# Fitting a minibinder to a DUF1643 domain-containing protein

How can a binder cover hydrophobic side chains that lie among charged ones? This site on a DUF1643 domain-containing protein from a Paracoccaceae bacterium poses that problem: leucine, alanine and aromatic residues sit beside lysines and acids, and any polar group stripped of water needs a new partner.

Target sequence: MEKLVRRQISCNDFVSRAIFSDCFNFRYSITRTWSYQGSKLLYILLNPSKATEEITDPTLIRCQNRAMLLGYKQFRVCNLFAFRSTNPDLLKITPDIIGLHNDKILLESIAWADNIICSWGNLGIIQSRNLKVKNFLQKSGKPIYHLGLTKKNQPKHLLYISFDVHPCIWF

Starting binder, 78 residues: DDEEFLELALEALKDMVSDKFKELSKLIKKLNDSDDDDDDDDADKIKKEIKEVLEDFRDTLKSFIPIIFRTIRKIAKQ

Co-folded model of the target and the binder:
């Protein structure tokens, strides 16, 4: 049975927390907290890249800056697939990409969040994962947002979306 | 399906409660292990952290419960 590894680092302004599989091939979440007195934002992306509780990447930097500009005091990143890869095309050929604990951590994170932005792109259709997670979101009863939709009606990945773009209700 | 989702949601809730209990237990032990021969700032920091963990737990639980009840209600209508 795969075990969870929880890591944490305190910075001057925030605490950063991450949850991994014990093999470190899966990252289930990263959470950054400036204050418990404020709103909580959840992003649901496609899959994690290199970022950890200590190390950042371009996507995590943009998530952080967007959350701060929108006035959130905490944000968390979860993913359709917990499998860590810098090349998302590997999701098409890798046998185990969701992660044993991903669905439970997604449900907890959906309950944790005040607002939810989906940004997983067209590859979210792999294994109909977009549909399963959309079902979780619908059952939550919370308003779900995006930063624009692709031609295939999938929420655009936020990396190249201007901070001036306001989140729009999706369902 | 709704029964499968309910089982998953209850497992997620159980795991969340277990995690919060472990976190609070560690903080309570840390508070009890601190001597009172120094200033009270360390104890006050730990007490504040306990309060913050409890508030986060309460808020998450308030969100979780309606999800579970909505699902139970859907199953009961089938």
């Amino acid at each position: 049975m795969e075990k969870l590894v929880r890591r944490q680092i305190s910075c001057n302004d925030f605490v950063s927390r991450a949850i991994f599989s014990d093999c470190f091939n899966f990252r289930y979440s990263i959470t950054r907290t400036w204050s418990y007195q404020g709103s909580k934002l959840l992003y649901i992306l496609l899959n994690p890249s290199k970022a950890t509780e200590e190390i950042t990447d371009p996507t995590l930097i943009r998530c952080q800056n967007r959350a701060m500009l929108l006035g959130y005091k905490q944000f968390r990143v979860c993913n359709l697939f917990a499998f860590r890869s810098t090349n998302p095309d590997l999701l098409k050929i890798t046998p185990d990409i969701i992660g044993l604990h991903n669905d439970k951590i997604l449900l907890e994170s959906i309950a944790w969040a005040d607002n939810i932005i989906c940004s997983w792109g067209n590859l979210g259709i792999i294994q109909s994962r977009n549909l399963k997670v959309k079902n979780f979101l619908q059952k939550s009863g919370k308003p779900i947002y995006h930063l624009g939709l692709t031609k295939k009606n999938q929420p655009k990945h936020l990396l190249y979306i201007s901070f001036d773009v306001h989140p729009c209700i999706w369902f | 399906d709704d029964e499968e989702f309910l089982e998953l949601a209850l497992e997620a809730l159980k795991d969340m409660v277990s995690d919060k209990f472990k976190e609070l237990s560690k903080l309570i032990k840390k508070l009890n292990d601190s001597d009172d021969d120094d200033d009270d700032d360390d104890a006050d920091k730990i007490k504040k952290e306990i309060k913050e963990v409890l508030e986060d737990f309460r808020d998450t639980l308030k969100s979780f419960i309606p999800i579970i009840f909505r699902t139970i209600r859907k199953i009961a209508k089938q």

Helix 1 of the binder lies against target Lys104, Leu107, Phe136 and Lys139, while helix 2 spans target Tyr36, Ala111 and Ser140. Every structure and outcome here is computed, with nothing measured. Each round makes one replacement in the running best.

## Round 1: Glu52Asn

Problem: If the Glu52Asn variant were made, would it lose grip on the target?

Solution: No, its predicted grip tightens. Asn52 rests against target Tyr36, as the glutamate does. Nearby, binder Asp56 gains a hydrogen bond to target Trp112, while binder Leu8 loses contact with target Lys104. Removing a negative charge one turn from Asp56 may help that residue settle. This variant becomes the running best.

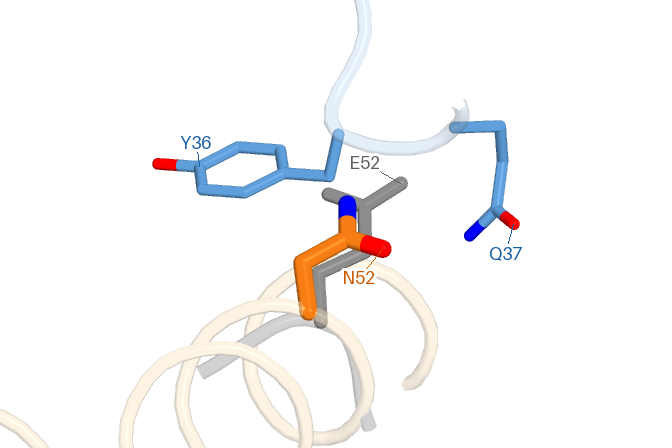
Glu52Asn beside target Tyr36 and Gln37, with the old side chain gray, the new one orange and target residues blue. These views use one predicted model apiece and draw its polar contacts as dashes; the text counts only contacts that most of the models share.

## Round 2: Asp2Pro

Problem: What's the verdict on Asp2Pro?

Solution: Unfavourable, with far weaker predicted binding. Asp2, at the start of helix 1, forms a salt bridge with target Lys139, whereas proline makes no lasting contact. The lost charge pair probably matters, and Asp2 stays.

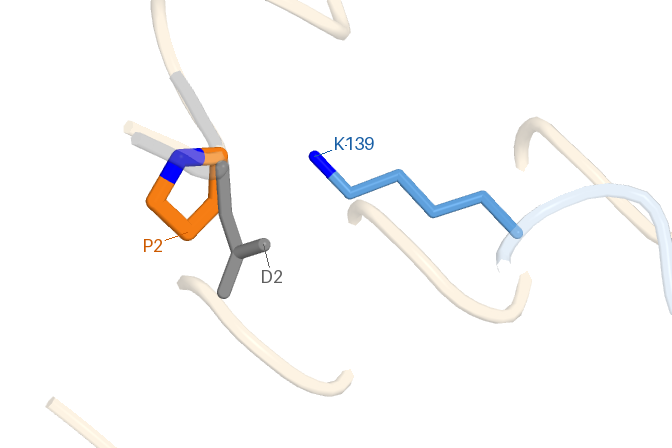
Asp2Pro with target Lys139.

## Round 3: Asp19Glu

Problem: Could Asp19Glu weaken the interaction with the target?

Solution: Unlikely; it is predicted to stay similar. Both acids lie against target Arg6 and form a salt bridge with it, so either length seems to serve. The running best keeps Asp19.

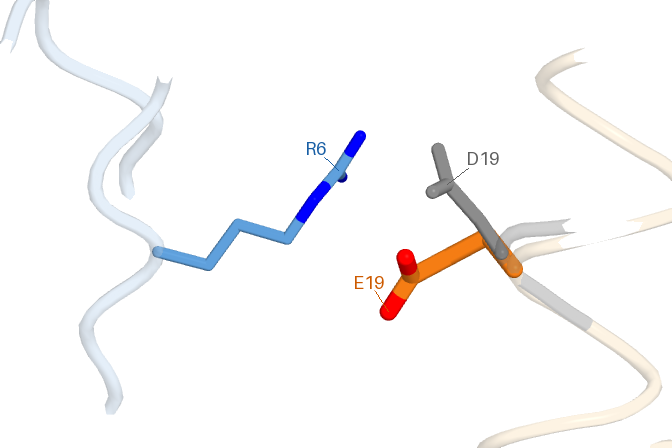
Asp19Glu with target Arg6.

## Round 4: Glu7Ala

Problem: How would binding shift if the binder took on Glu7Ala?

Solution: It is predicted to stay about level. Neither residue makes steady contact with the target, and alanine suits a helix. The replacement is not kept.

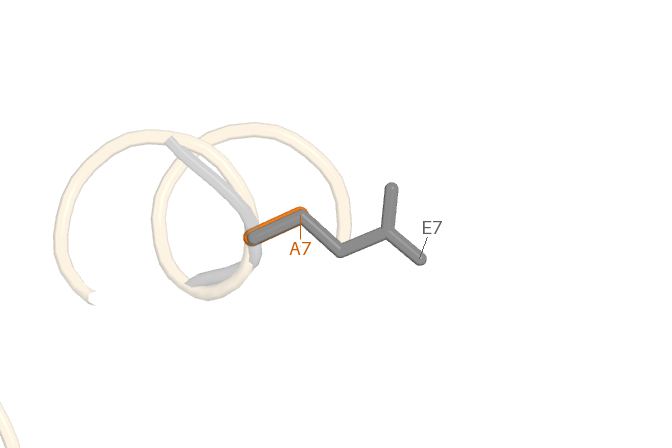
Glu7Ala, with no target residue close enough to draw.

## Round 5: Leu8Gln

Problem: Does Leu8Gln reduce how well the binder holds on?

Solution: Yes, the predicted hold is greatly reduced. Leu8 nestles against target Asp103, Leu107 and Phe136, but glutamine keeps only Phe136. A polar amide is probably a poor match for this largely hydrophobic patch, and Leu8 remains.

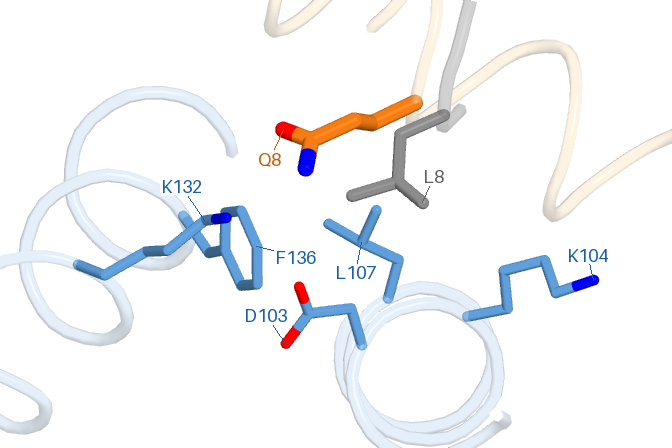
Leu8Gln among target Asp103, Lys104, Leu107, Lys132 and Phe136.

## Round 6: Phe64Tyr

Problem: Which binds more strongly, Phe64Tyr or the running best?

Solution: The running best, by a wide predicted margin. Both rings on helix 2 touch target Glu108 and Ala111, so these contacts do not explain the drop. The added hydroxyl may be crowded or lack a partner. Phe64 stays.

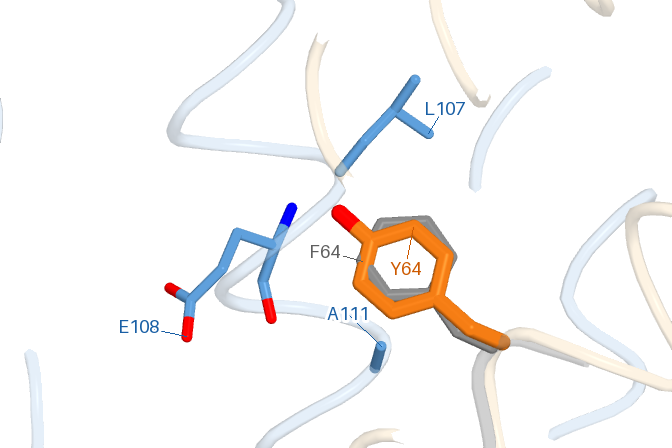
Phe64Tyr near target Leu107, Glu108 and Ala111.

## Round 7: Leu8Phe

Problem: Would a Leu8Phe variant lose grip on the target?

Solution: Yes, its predicted grip loosens sharply, and it is dropped. Leucine fits against target Asp103, Leu107 and Phe136, while the variant has no reliable bound arrangement. Phenylalanine is hydrophobic too, so size and shape probably matter here as well.

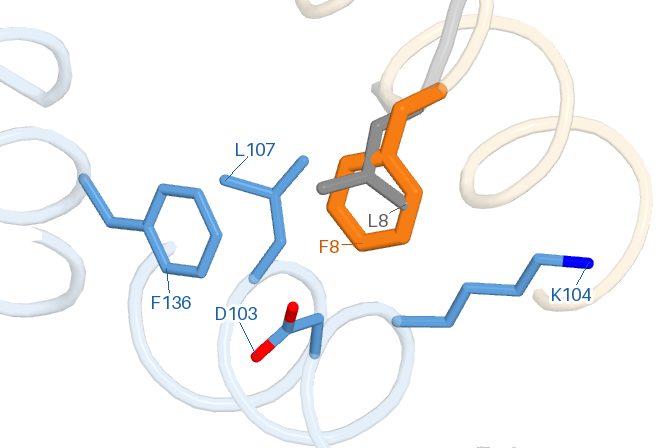
Leu8Phe among target Asp103, Lys104, Leu107 and Phe136.

## Round 8: Ala12Pro

Problem: What's the verdict on Ala12Pro?

Solution: Strongly unfavourable for predicted binding, so Ala12 stays. Alanine sits against target Lys104; with proline, the binder cannot be placed with confidence. Proline lacks the backbone NH that a helix needs and may distort helix 1 where it meets the target.

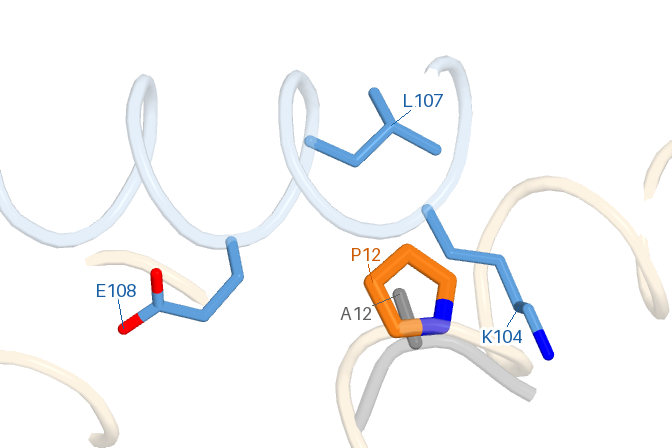
Ala12Pro laid onto the earlier design's pose, with target Lys104, Leu107 and Glu108.

## Round 9: Ala12His

Problem: Could Ala12His weaken the interaction?

Solution: Yes, it is predicted to weaken it greatly, and is set aside. Alanine's fit against target Lys104 again gives way to an uncertain pose. An imidazole ring may need more room than there is. Together with proline, this suggests that the position needs a small, helix-friendly residue.

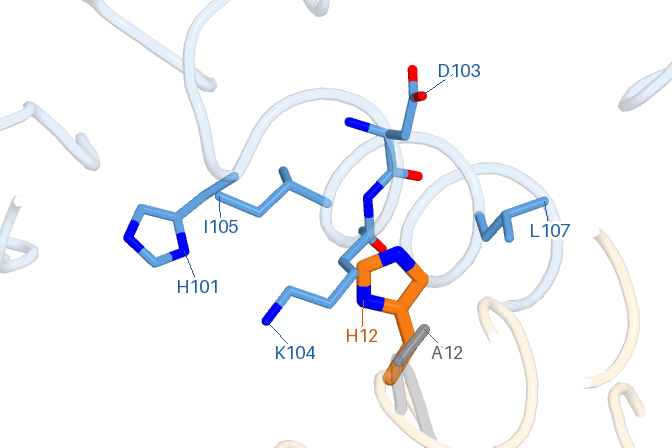
Ala12His laid onto the earlier design's pose, with target His101, Asp103, Lys104, Ile105 and Leu107.

## Round 10: Phe64Val

Problem: How would binding shift with Phe64Val?

Solution: It is expected to weaken severely. Phenylalanine covers target Glu108 and Ala111, whereas valine yields no trustworthy complex. Valine is shorter and less suited to a helix. Since tyrosine also fares badly, the position seems to need a closely fitting nonpolar group, and Phe64 remains.

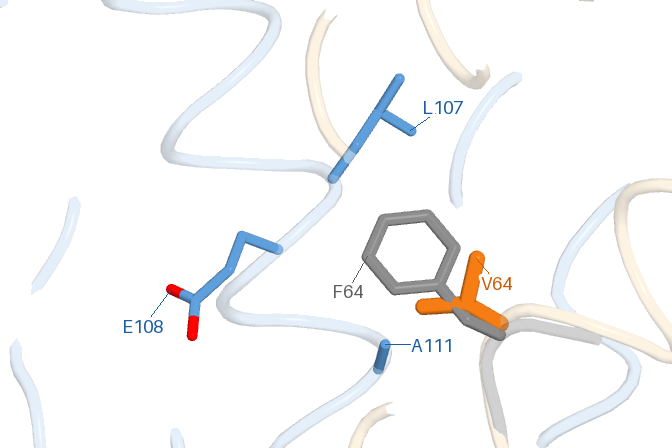
Phe64Val near target Leu107, Glu108 and Ala111.

## Round 11: Glu11Asp

Problem: Does Glu11Asp reduce the binder's hold?

Solution: No, the predicted hold is essentially unaffected. Glu11 only grazes target Lys104, while aspartate presses against it and forms a salt bridge. That lysine already pairs with binder Asp15 in the starting design, so another acid may add little. Glu11 stays.

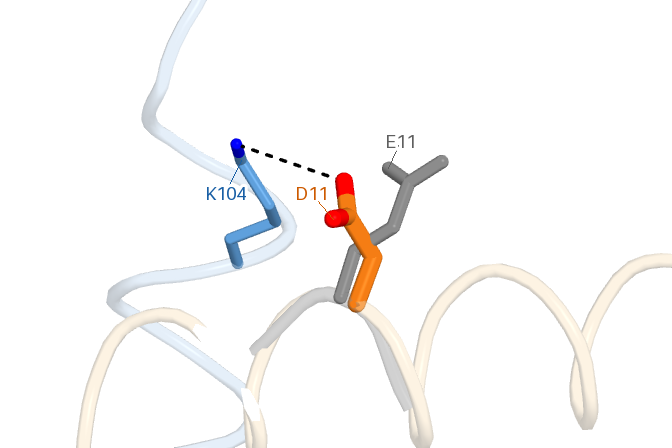
Glu11Asp with target Lys104.

## Round 12: Leu8Lys

Problem: How does Leu8Lys rank against the running best?

Solution: The running best is predicted to bind far more strongly and stands. Leucine's contacts with target Asp103, Leu107 and Phe136 give way to no dependable pose. Lysine would bring charge to a hydrophobic patch flanked by target lysines. With glutamine and phenylalanine, this points to a need for both leucine's shape and its nonpolar character.

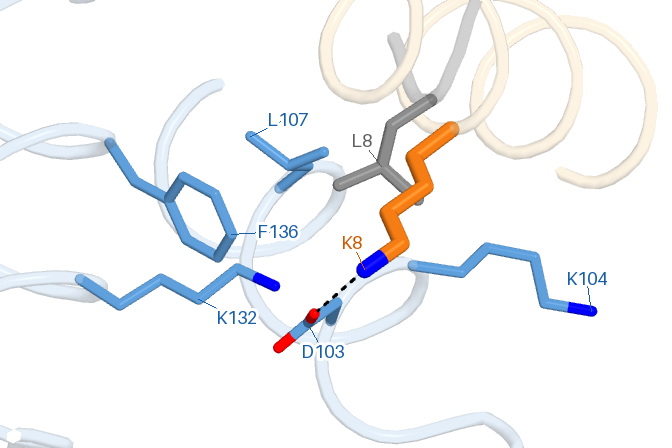
Leu8Lys among target Asp103, Lys104, Leu107, Lys132 and Phe136.

## Round 13: Lys29Ala

Problem: Would a Lys29Ala variant lose grip?

Solution: No, its predicted grip stays about the same. This part of helix 1 has no lasting target contact with either residue, which probably explains the tolerance. The replacement is not carried forward.

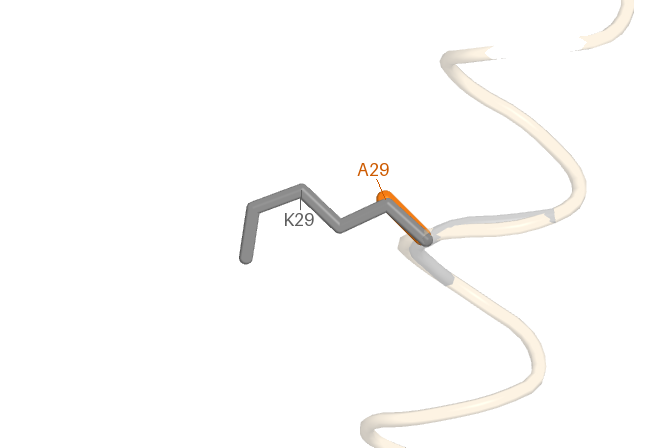
Lys29Ala, with no target residue close enough to draw.

## Round 14: Asp56Leu

Problem: What's the verdict on Asp56Leu?

Solution: Unfavourable, with weaker predicted binding. Asp56 forms a salt bridge with target Lys40 and a hydrogen bond with target Trp112. Leucine touches both but can make neither bond, and packing alone apparently does not compensate. It is rejected.

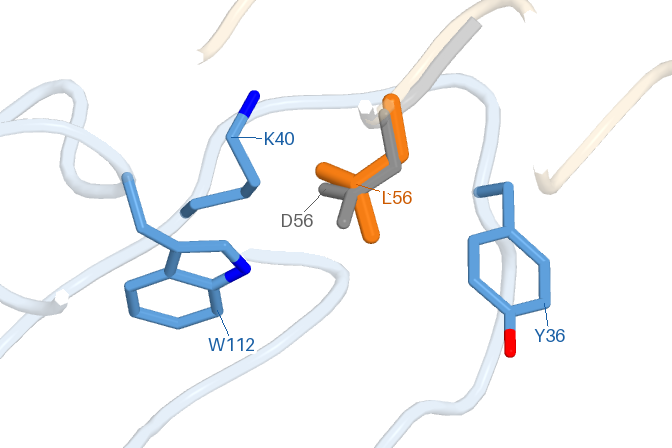
Asp56Leu with target Tyr36, Lys40 and Trp112.

## Round 15: Lys14Arg

Problem: Could Lys14Arg weaken the interaction?

Solution: Unlikely; the prediction is much the same. Lys14 has no steady target contact, while arginine brings its positive charge near target Lys104. Water may screen that repulsion. Lys14 stays.

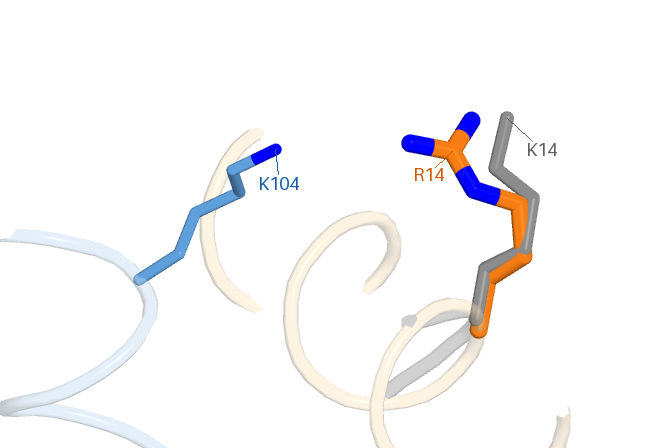
Lys14Arg with target Lys104.

## Round 16: Ile67Ala

Problem: How would binding shift with Ile67Ala?

Solution: It is predicted to shift very little. Ile67 leans on target Ser140, while alanine just brushes target Lys139. Binder Phe64 trades target Glu108 for Leu107, and binder Glu55 loses its hydrogen bond to target Gln37. Isoleucine's bulk seems dispensable, but without a gain it stays.

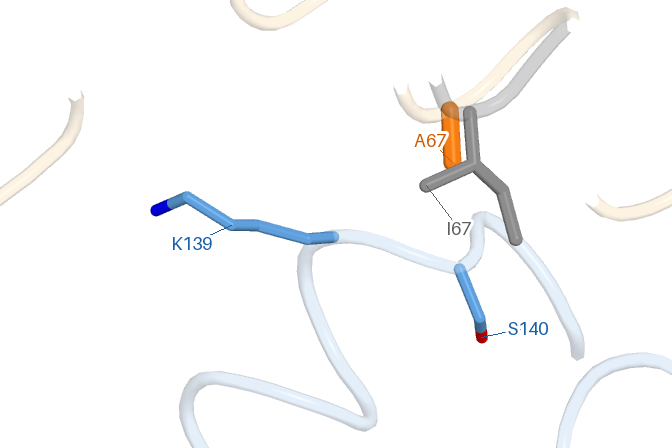
Ile67Ala with target Lys139 and Ser140.

## Round 17: Asp56Glu

Problem: Does Asp56Glu reduce the binder's hold?

Solution: No, the predicted hold becomes firmer. The longer acid gives up the salt bridge with target Lys40, keeps the hydrogen bond to target Trp112, adds one to target Gln74, and lies against target Tyr36 and Trp112. Since leucine fares worse, hydrogen bonding combined with reach probably matters more than the salt bridge.

Elsewhere, binder Asn52 takes over from Glu55 in bonding to target Gln37, binder Phe64 trades target Glu108 for Leu107, and binder Ile67 adds contact with target Lys139. This variant becomes the running best.

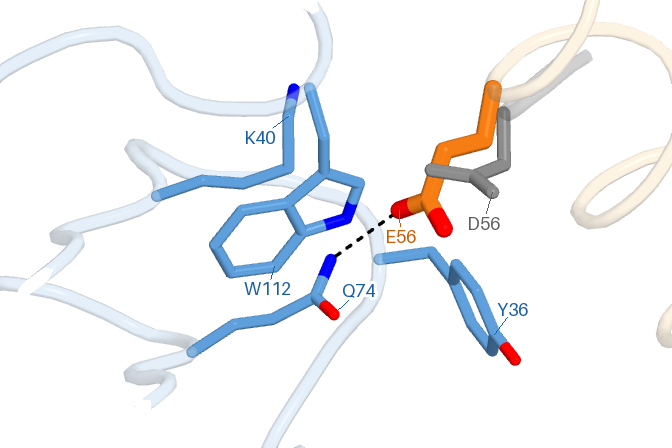
Asp56Glu with target Tyr36, Lys40, Gln74 and Trp112.

## Round 18: Asp2Val

Problem: Which binds more strongly, Asp2Val or the running best?

Solution: The running best is predicted to be stronger and stands. Valine loses the salt bridge with target Lys139 and makes no steady contact in return; binder Asn52 also loses its bond to target Gln37. Proline removes the same salt bridge, which supports a role for the acid.

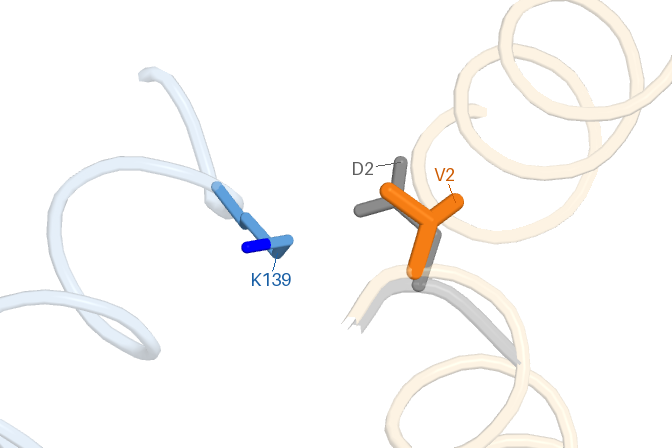
Asp2Val with target Lys139.

## The overall best design

The best design carries Glu52Asn/Asp56Glu. It is predicted to bind far better than the starting binder, and its interface is modelled with confidence.

Final sequence: DDEEFLELALEALKDMVSDKFKELSKLIKKLNDSDDDDDDDDADKIKKEIKNVLEEFRDTLKSFIPIIFRTIRKIAKQ

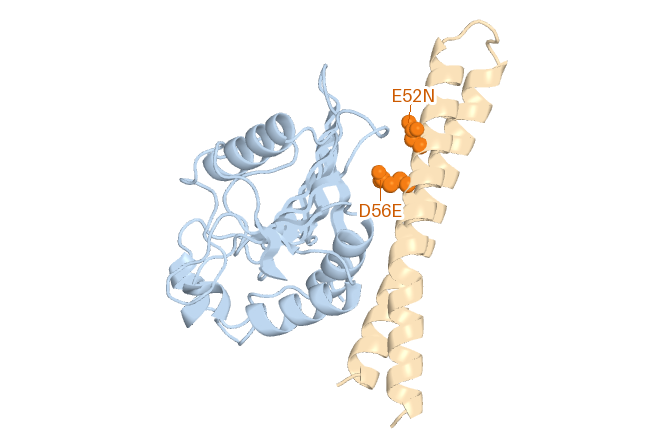
The final complex, with the target pale blue, the binder pale orange and side chains that differ from the start as orange spheres.

## What this target wants from a binder

The predictions favor a closely fitted nonpolar core: binder Leu8 against target Leu107 and Phe136, a small Ala12 against target Lys104, and Phe64 over target Leu107 and Ala111. Binder Phe5 shares this surface but is untested.

Around the core, they favor acids facing the target's positive charges: binder Asp2 for target Lys139, and either acid at binder position 19 for target Arg6. On helix 2, they favor a neutral Asn52 by target Tyr36 and Gln37, with Glu56 reaching target Gln74 and Trp112.

They argue against polar or bulkier residues at binder position 8, proline or histidine at 12, tyrosine or valine at 64, and nonpolar residues in place of the acids at 2 and 56. Binder positions 7, 11, 14, 29 and 67 tolerate the replacements tried, with no predicted gain.